Our target is a polyketide cyclase from Actinomycetes, or possibly one domain of it, and our binder is a nanobody. Every structure and binding effect here is a model prediction, with no experiment behind it.

The target sequence: MTSLTLRASGRASTELAWRRYADTRLWSSWSPQIRRVELGAGTHELRPGLTGRVVGPVGVSIRFEVESVDESAMTWAWRVHAGPITMRLRHAVHAEPDGSSTTLTIDGPAAVAVLYSLLAQLALHRLVRP

The starting nanobody: DVQLVESGGGLVQPGGSLRLSCAASGFKNPPYVMSWFRQAPGKEREFIGAIIGGLWDWSYADSEKGRFTISRDNSKNTLYLQMNSLRPEDTAVYYCAALKLRIPSLMAVSLYWGQGTLVTVSS

In silico complex, binder last:
Amino acid sequence: MTSLTLRASGRASTELAWRRYADTRLWSSWSPQIRRVELGAGTHELRPGLTGRVVGPVGVSIRFEVESVDESAMTWAWRVHAGPITMRLRHAVHAEPDGSSTTLTIDGPAAVAVLYSLLAQLALHRLVRP
Amino acid sequence: DVQLVESGGGLVQPGGSLRLSCAASGFKNPPYVMSWFRQAPGKEREFIGAIIGGLWDWSYADSEKGRFTISRDNSKNTLYLQMNSLRPEDTAVYYCAALKLRIPSLMAVSLYWGQGTLVTVSS
């Protein structure tokens, strides 16, 4: 198990960046590995205990459970399950003078975390882009 | 054996530049991804950026405000990190990582780390 941190900065407002995290219907618009989100409950908004699947472009499906959401701090955390592999992902949005930044901390098996960081870094740049 | 050896670290003053190298050996015909990470004292290992194969010359290090550039010389099997406008907060051990991906299984991934090279940015 290892922890890796990614950062991205851009000109999107903190409100837009947070909205992109908080509304699961928007995930495919900034995350190139996500074609759609399938939810276990009827709500599209992040909340603790929300479960579902993220479906990728090559038929890969990843189960998830949201662990925490703190709207005032603009942080949230979730667990994702790819077969026998579990990763914990912790996100934050921060204000910047000319926009926003976001951080993602990945807790998981080292090889999987490094591989995922390649795709995630691209997604984070798109999340903070206006 | 697969081996990554970083070099080029050292003491540099704020505003200065360094170029780090990562020489990779023991890969026969590697369709692999190479990346840079750093770890400051007391902090988690931080992703800087990566380069994928010999066809891409771009880096994901834009979060460093365009100060860092990743490149690769496939003829020498060497990854580079050009660091400009260095600041004291860039002080860290810099690690090279390589991922060997076995196709078609994306879950059959081998990860290799170098031992790191220390960069100290101080007056």
């Amino acid at each position: 198990m290892t922890s890796l941190t990614l950062r991205a900065s851009g000109r999107a407002s903190t409100e837009l960046a947070w909205r992109r995290y908080a509304d699961t219907r928007l995930w495919s618009s900034w995350s190139p590995q996500i074609r759609r989100v399938e939810l276990g409950a009827g709500t599209h908004e992040l909340r603790p205990g929300l479960t579902g699947r993220v479906v990728g472009p090559v038929g890969v499906s990843i189960r998830f459970e949201v662990e925490s959401v703190d709207e005032s701090a603009m942080t949230w955390a979730w667990r994702v399950h790819a077969g026998p592999i579990t990763m914990r992902l912790r996100h934050a949005v921060h204000a910047e003078p000319d926009g926003s930044s976001t951080t993602l901390t990945i807790d998981g098996p080292a090889a999987v975390a490094v591989l995922y960081s390649l795709l995630a870094q691209l997604a984070l740049h798109r999340l903070v882009r206006p | 054996d697969v081996q990554l050896v970083e070099s080029g670290g050292g003491l540099v003053q704020p505003g200065g530049s360094l170029r780090l190298s990562c020489a990779a050996s023991g890969f026969k015909n590697p369709p692999y991804v190479m990346s840079w990470f750093r770890q400051a004292p007391g902090k988690e290992r931080e992703f800087i950026g990566a380069i994928i194969g010999g066809l891409w010359d771009w880096s994901y290090a834009d979060s460093e405000k365009g100060r860092f550039t990743i490149s690769r010389d496939n003829s020498k099997n060497t990854l580079y990190l050009q660091m400009n406008s260095l600041r004291p907060e860039d002080t860290a051990v810099y690690y090279c990582a390589a991922l060997k991906l076995r196709i078609p299984s994306l879950m059959a991934v081998s990860l290799y780390w170098g031992q790191g090279t220390l960069v100290t940015v101080s007056s």

Numbering runs sequentially along each chain, without an antibody scheme. The nanobody's framework lies against a target strand, where binder Arg45 and Phe47 form backbone hydrogen bonds with target Thr5. Nearby, binder Glu44 makes a salt bridge with target Arg90. The rest of the interface follows a largely hydrophobic helical stretch of the target, from Ala110 to Leu122. Against it the binder sets Val33 from CDR1, Leu99 and Leu111 from CDR3, and the framework aromatics Phe37, Phe47, Tyr60 and Trp113. Each mutant is compared with its parent, the best design so far, and its changes are kept only if it ranks higher.

Does changing Leu99 to Phe and Leu111 to Arg make this a better binder? No, it is predicted to be worse. In the parent, Leu99 rests on target Val114 and Leu115, and Leu111 on target Ala110, Ala111 and Val114. The mutant cannot be placed reliably, so we can only infer that added bulk or charge suits this nonpolar patch poorly.

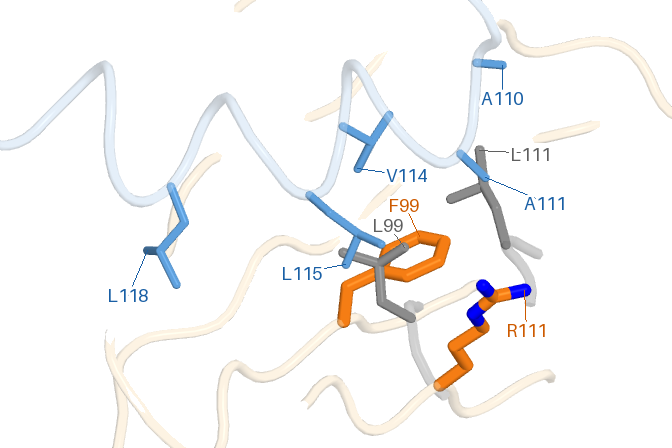
Leu99 to Phe and Leu111 to Arg near target Ala111, Val114 and Leu115, with old side chains gray, new ones orange and target residues blue. The close-ups each come from a single predicted structure, whose polar contacts are dashed; a bond that most other predictions lack is treated as absent in the text.

What do Met107 to Asn and Leu111 to Tyr do to predicted affinity? They lower it. Binder Met107 has no lasting contact to lose, so suspicion falls on the large tyrosine ring beside the target helix, though the pair does not separate the two effects.

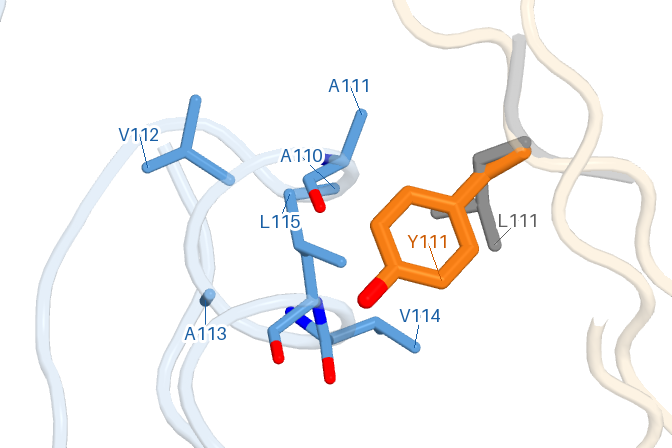
Leu111 to Tyr, overlaid on the parent's pose, beside target Ala110 through Leu115.

How does a mutant with Leu99 to Arg and Leu111 to His compare with the parent? Its predicted affinity falls short. Both leucines cover target Val114, and both replacements are polar. Burying such groups means stripping away their water, a cost this surface probably cannot repay with hydrogen bonds.

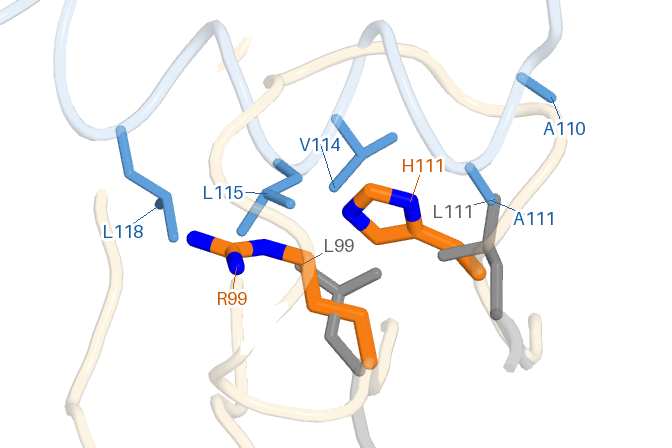
Leu99 to Arg and Leu111 to His, overlaid on the parent's pose, near target Ala111, Val114 and Leu115.

What happens to binding with Leu111 to Phe alone? The change is predicted to impair it. Phenylalanine is hydrophobic too, so greasiness is evidently not enough. Its rigid, flat ring may fit against target Ala110, Ala111 and Val114 less well than leucine's branched tip.

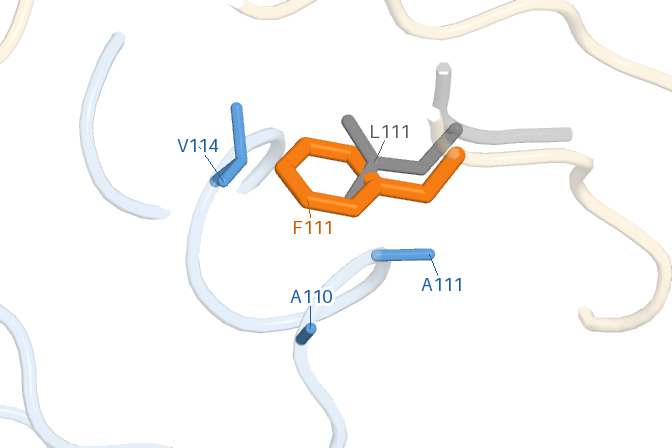
Leu111 to Phe beside target Ala110, Ala111 and Val114.

Now judge Ser35 to Phe together with Leu111 to Phe: does predicted binding drop? Yes, it drops. Binder Ser35 only grazes target Val114. A ring there could add contact or crowd its neighbors; whichever it does, it fails to rescue a change already unfavorable alone.

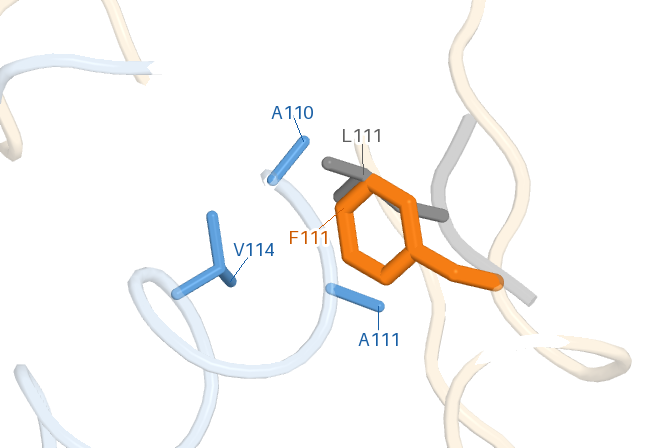
Leu111 to Phe in the double mutant, with target Ala110, Ala111 and Val114.

Do Leu99 to Tyr and Val109 to Phe give a better binder? No, it is predicted to be worse. Binder Leu99 already meets the helix, while Val109 just brushes target Ala111. Two aromatic rings may be more than this space accepts, but there is no dependable pose to confirm it.

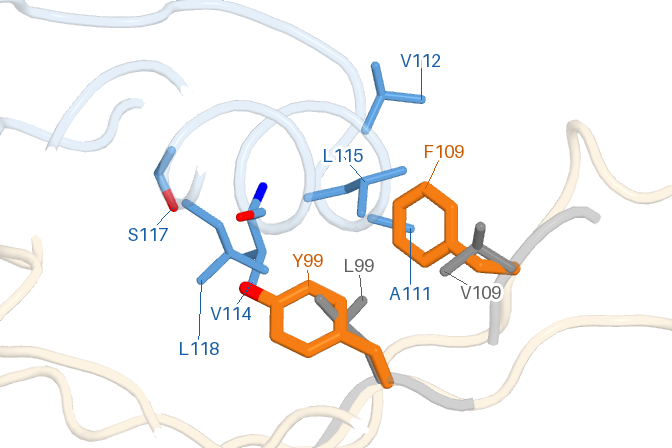
Leu99 to Tyr and Val109 to Phe, overlaid on the parent's pose, near target Ala111, Val112, Val114 and Leu115.

Can you tell me what Leu99 to Met and Leu111 to Val do to affinity? They are predicted to lower it. Both keep the side chains around target Val114 nonpolar. However, methionine is more flexible than leucine and valine is shorter, so either could loosen the packing.

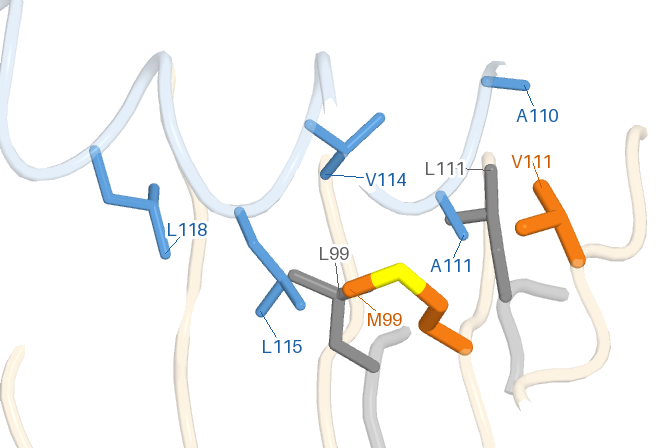
Leu99 to Met and Leu111 to Val near target Ala110, Ala111, Val114 and Leu115.

Where does Leu55 to Asp with Arg102 to Glu stand against the parent? Below it in computed affinity. Neither binder residue, in CDR2 and CDR3 respectively, touches the target consistently, so the contacts do not explain this. The shift toward negative charge might disturb the loops themselves.

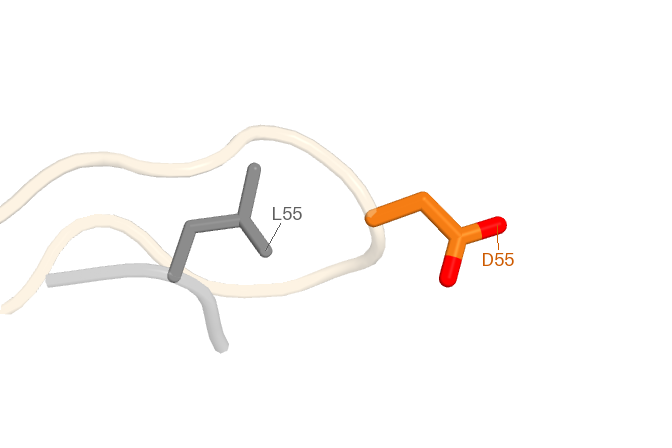
Leu55 to Asp, overlaid on the parent's pose, with no target residue close enough to draw.

What is the effect of pairing Leu55 to Asp with Ile103 to Arg in CDR3? Predicted binding suffers. Again, neither residue has a lasting hold on the target. This pair leaves net charge unchanged, so overall charge cannot account for both results. The shared aspartate is a suspect, but neither mutant isolates it.

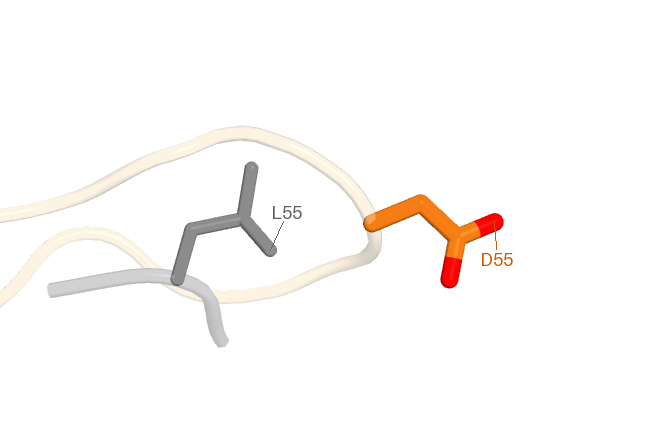
Leu55 to Asp from this pair, overlaid on the parent's pose, with no target residue in range.

Consider Val33 to Phe with Leu111 to Tyr: does predicted binding weaken? Yes, it does. Binder Val33 sits against target Leu118, and binder Leu111 lies farther along the same helical face. Enlarging side chains that already touch the helix may push the partners apart.

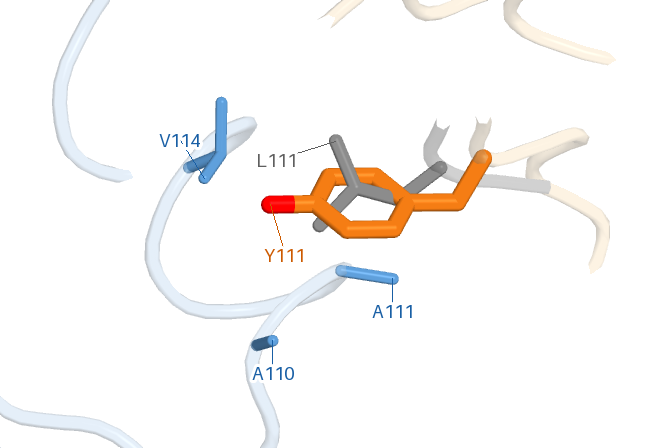
Leu111 to Tyr beside target Ala110, Ala111 and Val114.

Is the binder better with Leu106 to Ser and Met107 to Ile? No, it is expected to be worse. Neither CDR3 residue reliably reaches the target in the parent, so the interface offers no direct explanation. A change in the loop's preferred shape is one possibility.

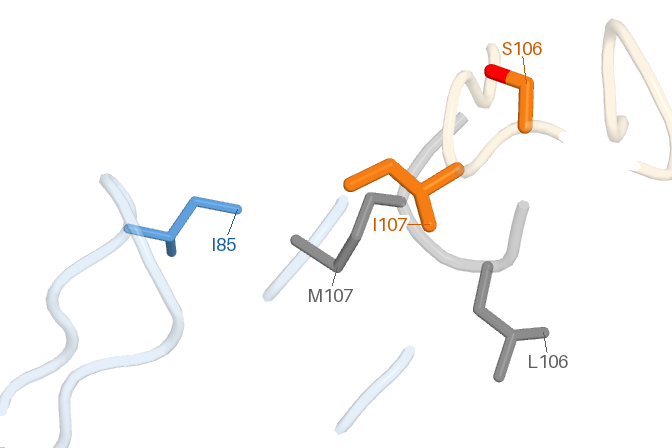
Leu106 to Ser and Met107 to Ile near target Ile85.

What do Leu99 to Phe and Leu111 to Ile do to computed affinity? They lower it. Both leucines sit on target Val114 in the parent. Isoleucine has leucine's size but branches nearer the backbone, while phenylalanine adds bulk. Either could spoil the fit, and the mutant's pose is too uncertain to tell us more.

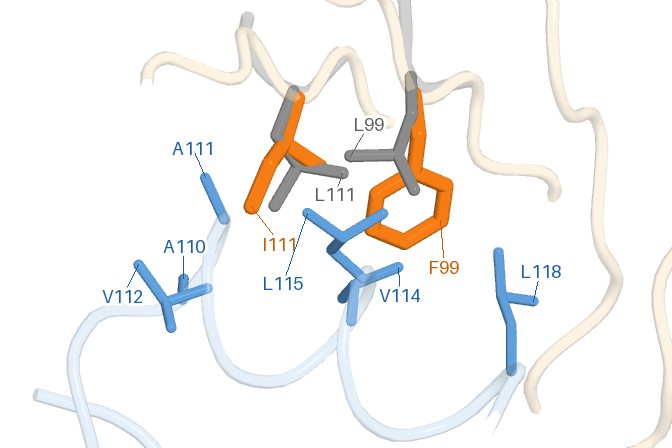
Leu99 to Phe and Leu111 to Ile, overlaid on the parent's pose, near target Ala110, Ala111, Val114 and Leu115.

How does Leu106 to Lys, by itself, measure up to the parent? It falls short in predicted affinity. Here the loss belongs to one position, although that leucine has no stable target contact to explain it. Lysine, like the serine tried earlier, is polar, which suggests that this part of the loop prefers a hydrophobic residue.

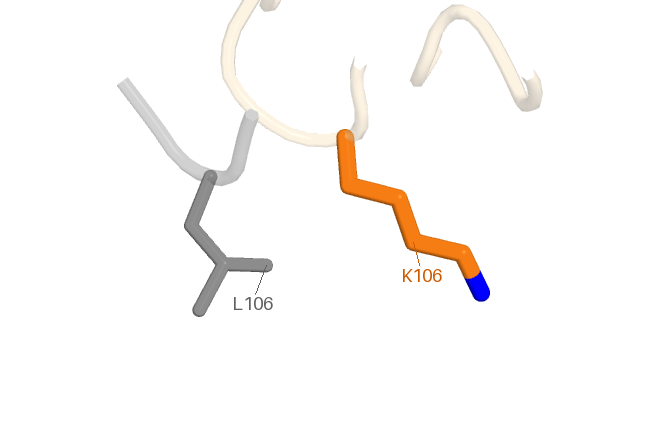
Leu106 to Lys, overlaid on the parent's pose, with no target residue near enough to show.

What does Leu101 to Ile do to binding? It is predicted to enhance it. Neither the old nor the new side chain at this CDR3 position stays in touch with the target, so direct contacts do not explain the gain. Isoleucine's early branch restricts the backbone and might help settle the loop into a useful shape. This mutant replaces the starting design as the parent.

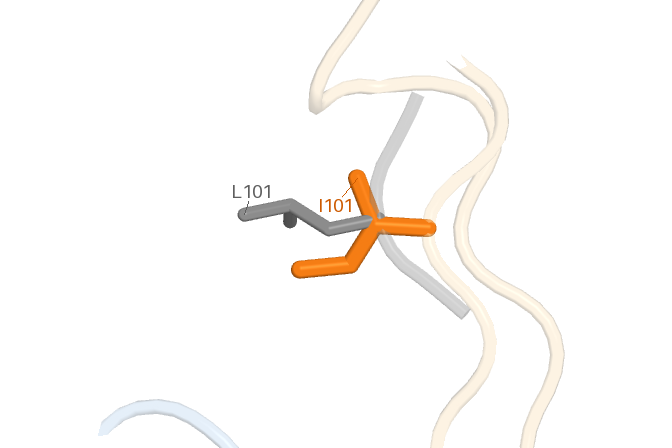
Leu101 to Ile, with no target residue close enough to draw.

Now judge Leu99 to Ile: does predicted binding drop? Yes, it drops. In this parent, binder Leu99 leans on target Leu115. The mutant has no trustworthy pose, but since size and hydrophobicity hardly change, shape is the likely cause. Notice that the swap that helps at position 101 hurts just two residues away.

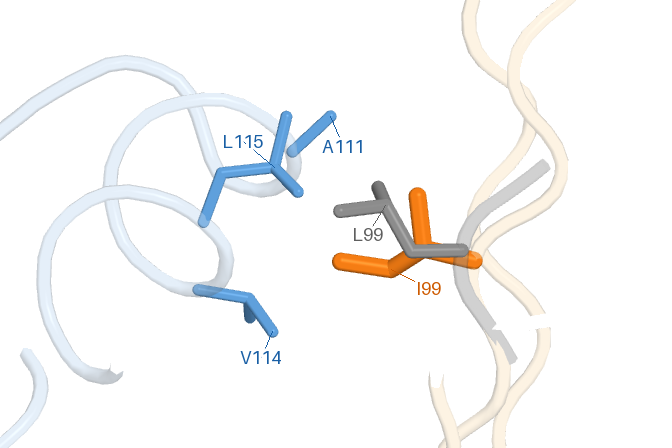
Leu99 to Ile beside target Ala111, Val114 and Leu115.

Do Ala50 to Pro and Leu111 to Trp make a better binder? No, it is predicted to be far worse. Binder Ala50, in CDR2, only skims target Leu118, but proline cannot donate a backbone hydrogen bond and may distort the local fold. Tryptophan puts the largest side chain where leucine fits against target Ala110, Ala111 and Val114. Either or both could be responsible.

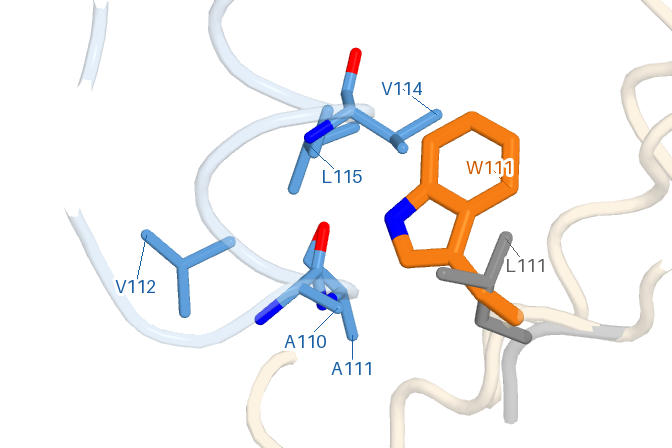
Leu111 to Trp, overlaid on the parent's pose, near target Ala110, Ala111, Val114 and Leu115.

What would you say Leu99 to Val and Val109 to Leu do to predicted affinity? They raise it greatly. In the parent, binder Val109 rests on target Ala111 alone; the longer leucine also reaches target Val112 and Leu115. Binder Val99 keeps the contact with target Leu115 and adds Val114, while binder Val33 shifts from target Leu118 to Leu115. Fuller nonpolar coverage of the helix plausibly explains the gain, though this pair cannot divide the credit. Both changes join Ile101 in the new parent.

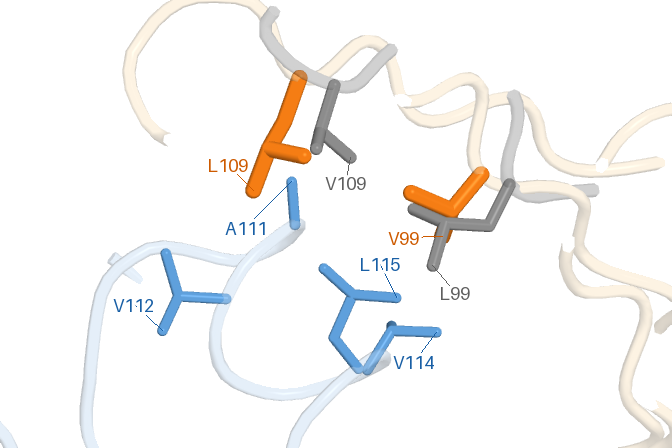
Leu99 to Val and Val109 to Leu with target Ala111, Val112, Val114 and Leu115.

How does a mutant with Trp58 to Lys and Val99 to Leu compare with that parent? It outperforms it in predicted affinity, and both changes are kept. Binder Trp58, in CDR2, lies on target Leu118 and Leu122, whereas the lysine keeps no regular contact. The restored Leu99 holds target Leu115 and trades Val114 for Ala111. Elsewhere, binder Arg45 picks up target Leu4 and binder Leu106 reaches target Ile85, while binder Val33 and Tyr60 let go of target Leu115 and Gln121, respectively. The nanobody may be settling into a better overall fit, but we cannot credit either change alone.

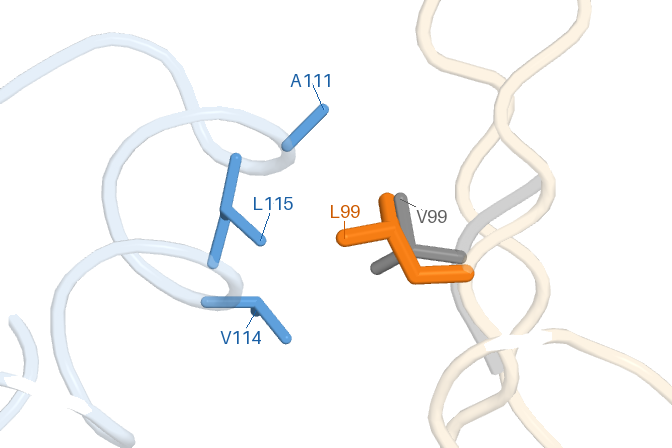
Val99 to Leu beside target Ala111, Val114 and Leu115.

That mutant is the best design overall. It differs from the start by Trp58 to Lys, Leu101 to Ile and Val109 to Leu, and is predicted to bind far better, with moderate confidence in the modelled interface.

Its sequence: DVQLVESGGGLVQPGGSLRLSCAASGFKNPPYVMSWFRQAPGKEREFIGAIIGGLWDKSYADSEKGRFTISRDNSKNTLYLQMNSLRPEDTAVYYCAALKIRIPSLMALSLYWGQGTLVTVSS

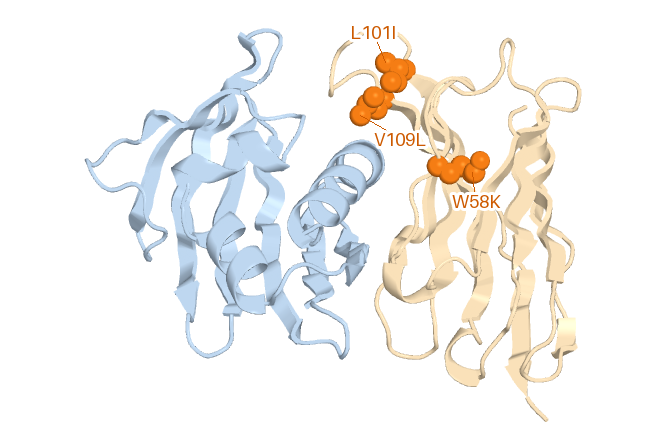
The whole final complex, with the target pale blue, the binder pale orange and the side chains that differ from the start as orange spheres.

So what does this target want from a binder? The predictions favor closely fitted aliphatic side chains on the target helix from Ala110 to Leu115, supplied by binder Leu99, Leu109 and Leu111. Every mutant that replaces Leu111 ranks lower, although only phenylalanine is tested alone. Position 99 accepts leucine, or valine alongside Leu109, and at 109 leucine covers more of the helix than valine does. Nearby, the predictions favor Ile101, perhaps for loop shape, and keeping the hydrophobic Leu106 and Met107, which end up against target Ile85. A large aromatic at binder position 58 appears dispensable.

The rest of the modelled interface rests on residues these mutants never vary. Binder Phe37, Phe47, Ile52, Trp56 and Trp113 extend the nonpolar cover along the helix, and Arg45 and Phe47 pair their backbones with target Thr5. Acidic side chains serve the polar edge: binder Glu44 meets target Arg90, Glu46 and Glu64 meet target Arg7 despite the like charge of binder Arg38 nearby, and Asp62 hydrogen bonds to target Ser9 and His125. What the predictions disfavor, mostly on the evidence of paired changes, is rings or charges at binder positions 99 and 111, polar replacements for Leu55 or Leu106, and proline at position 50.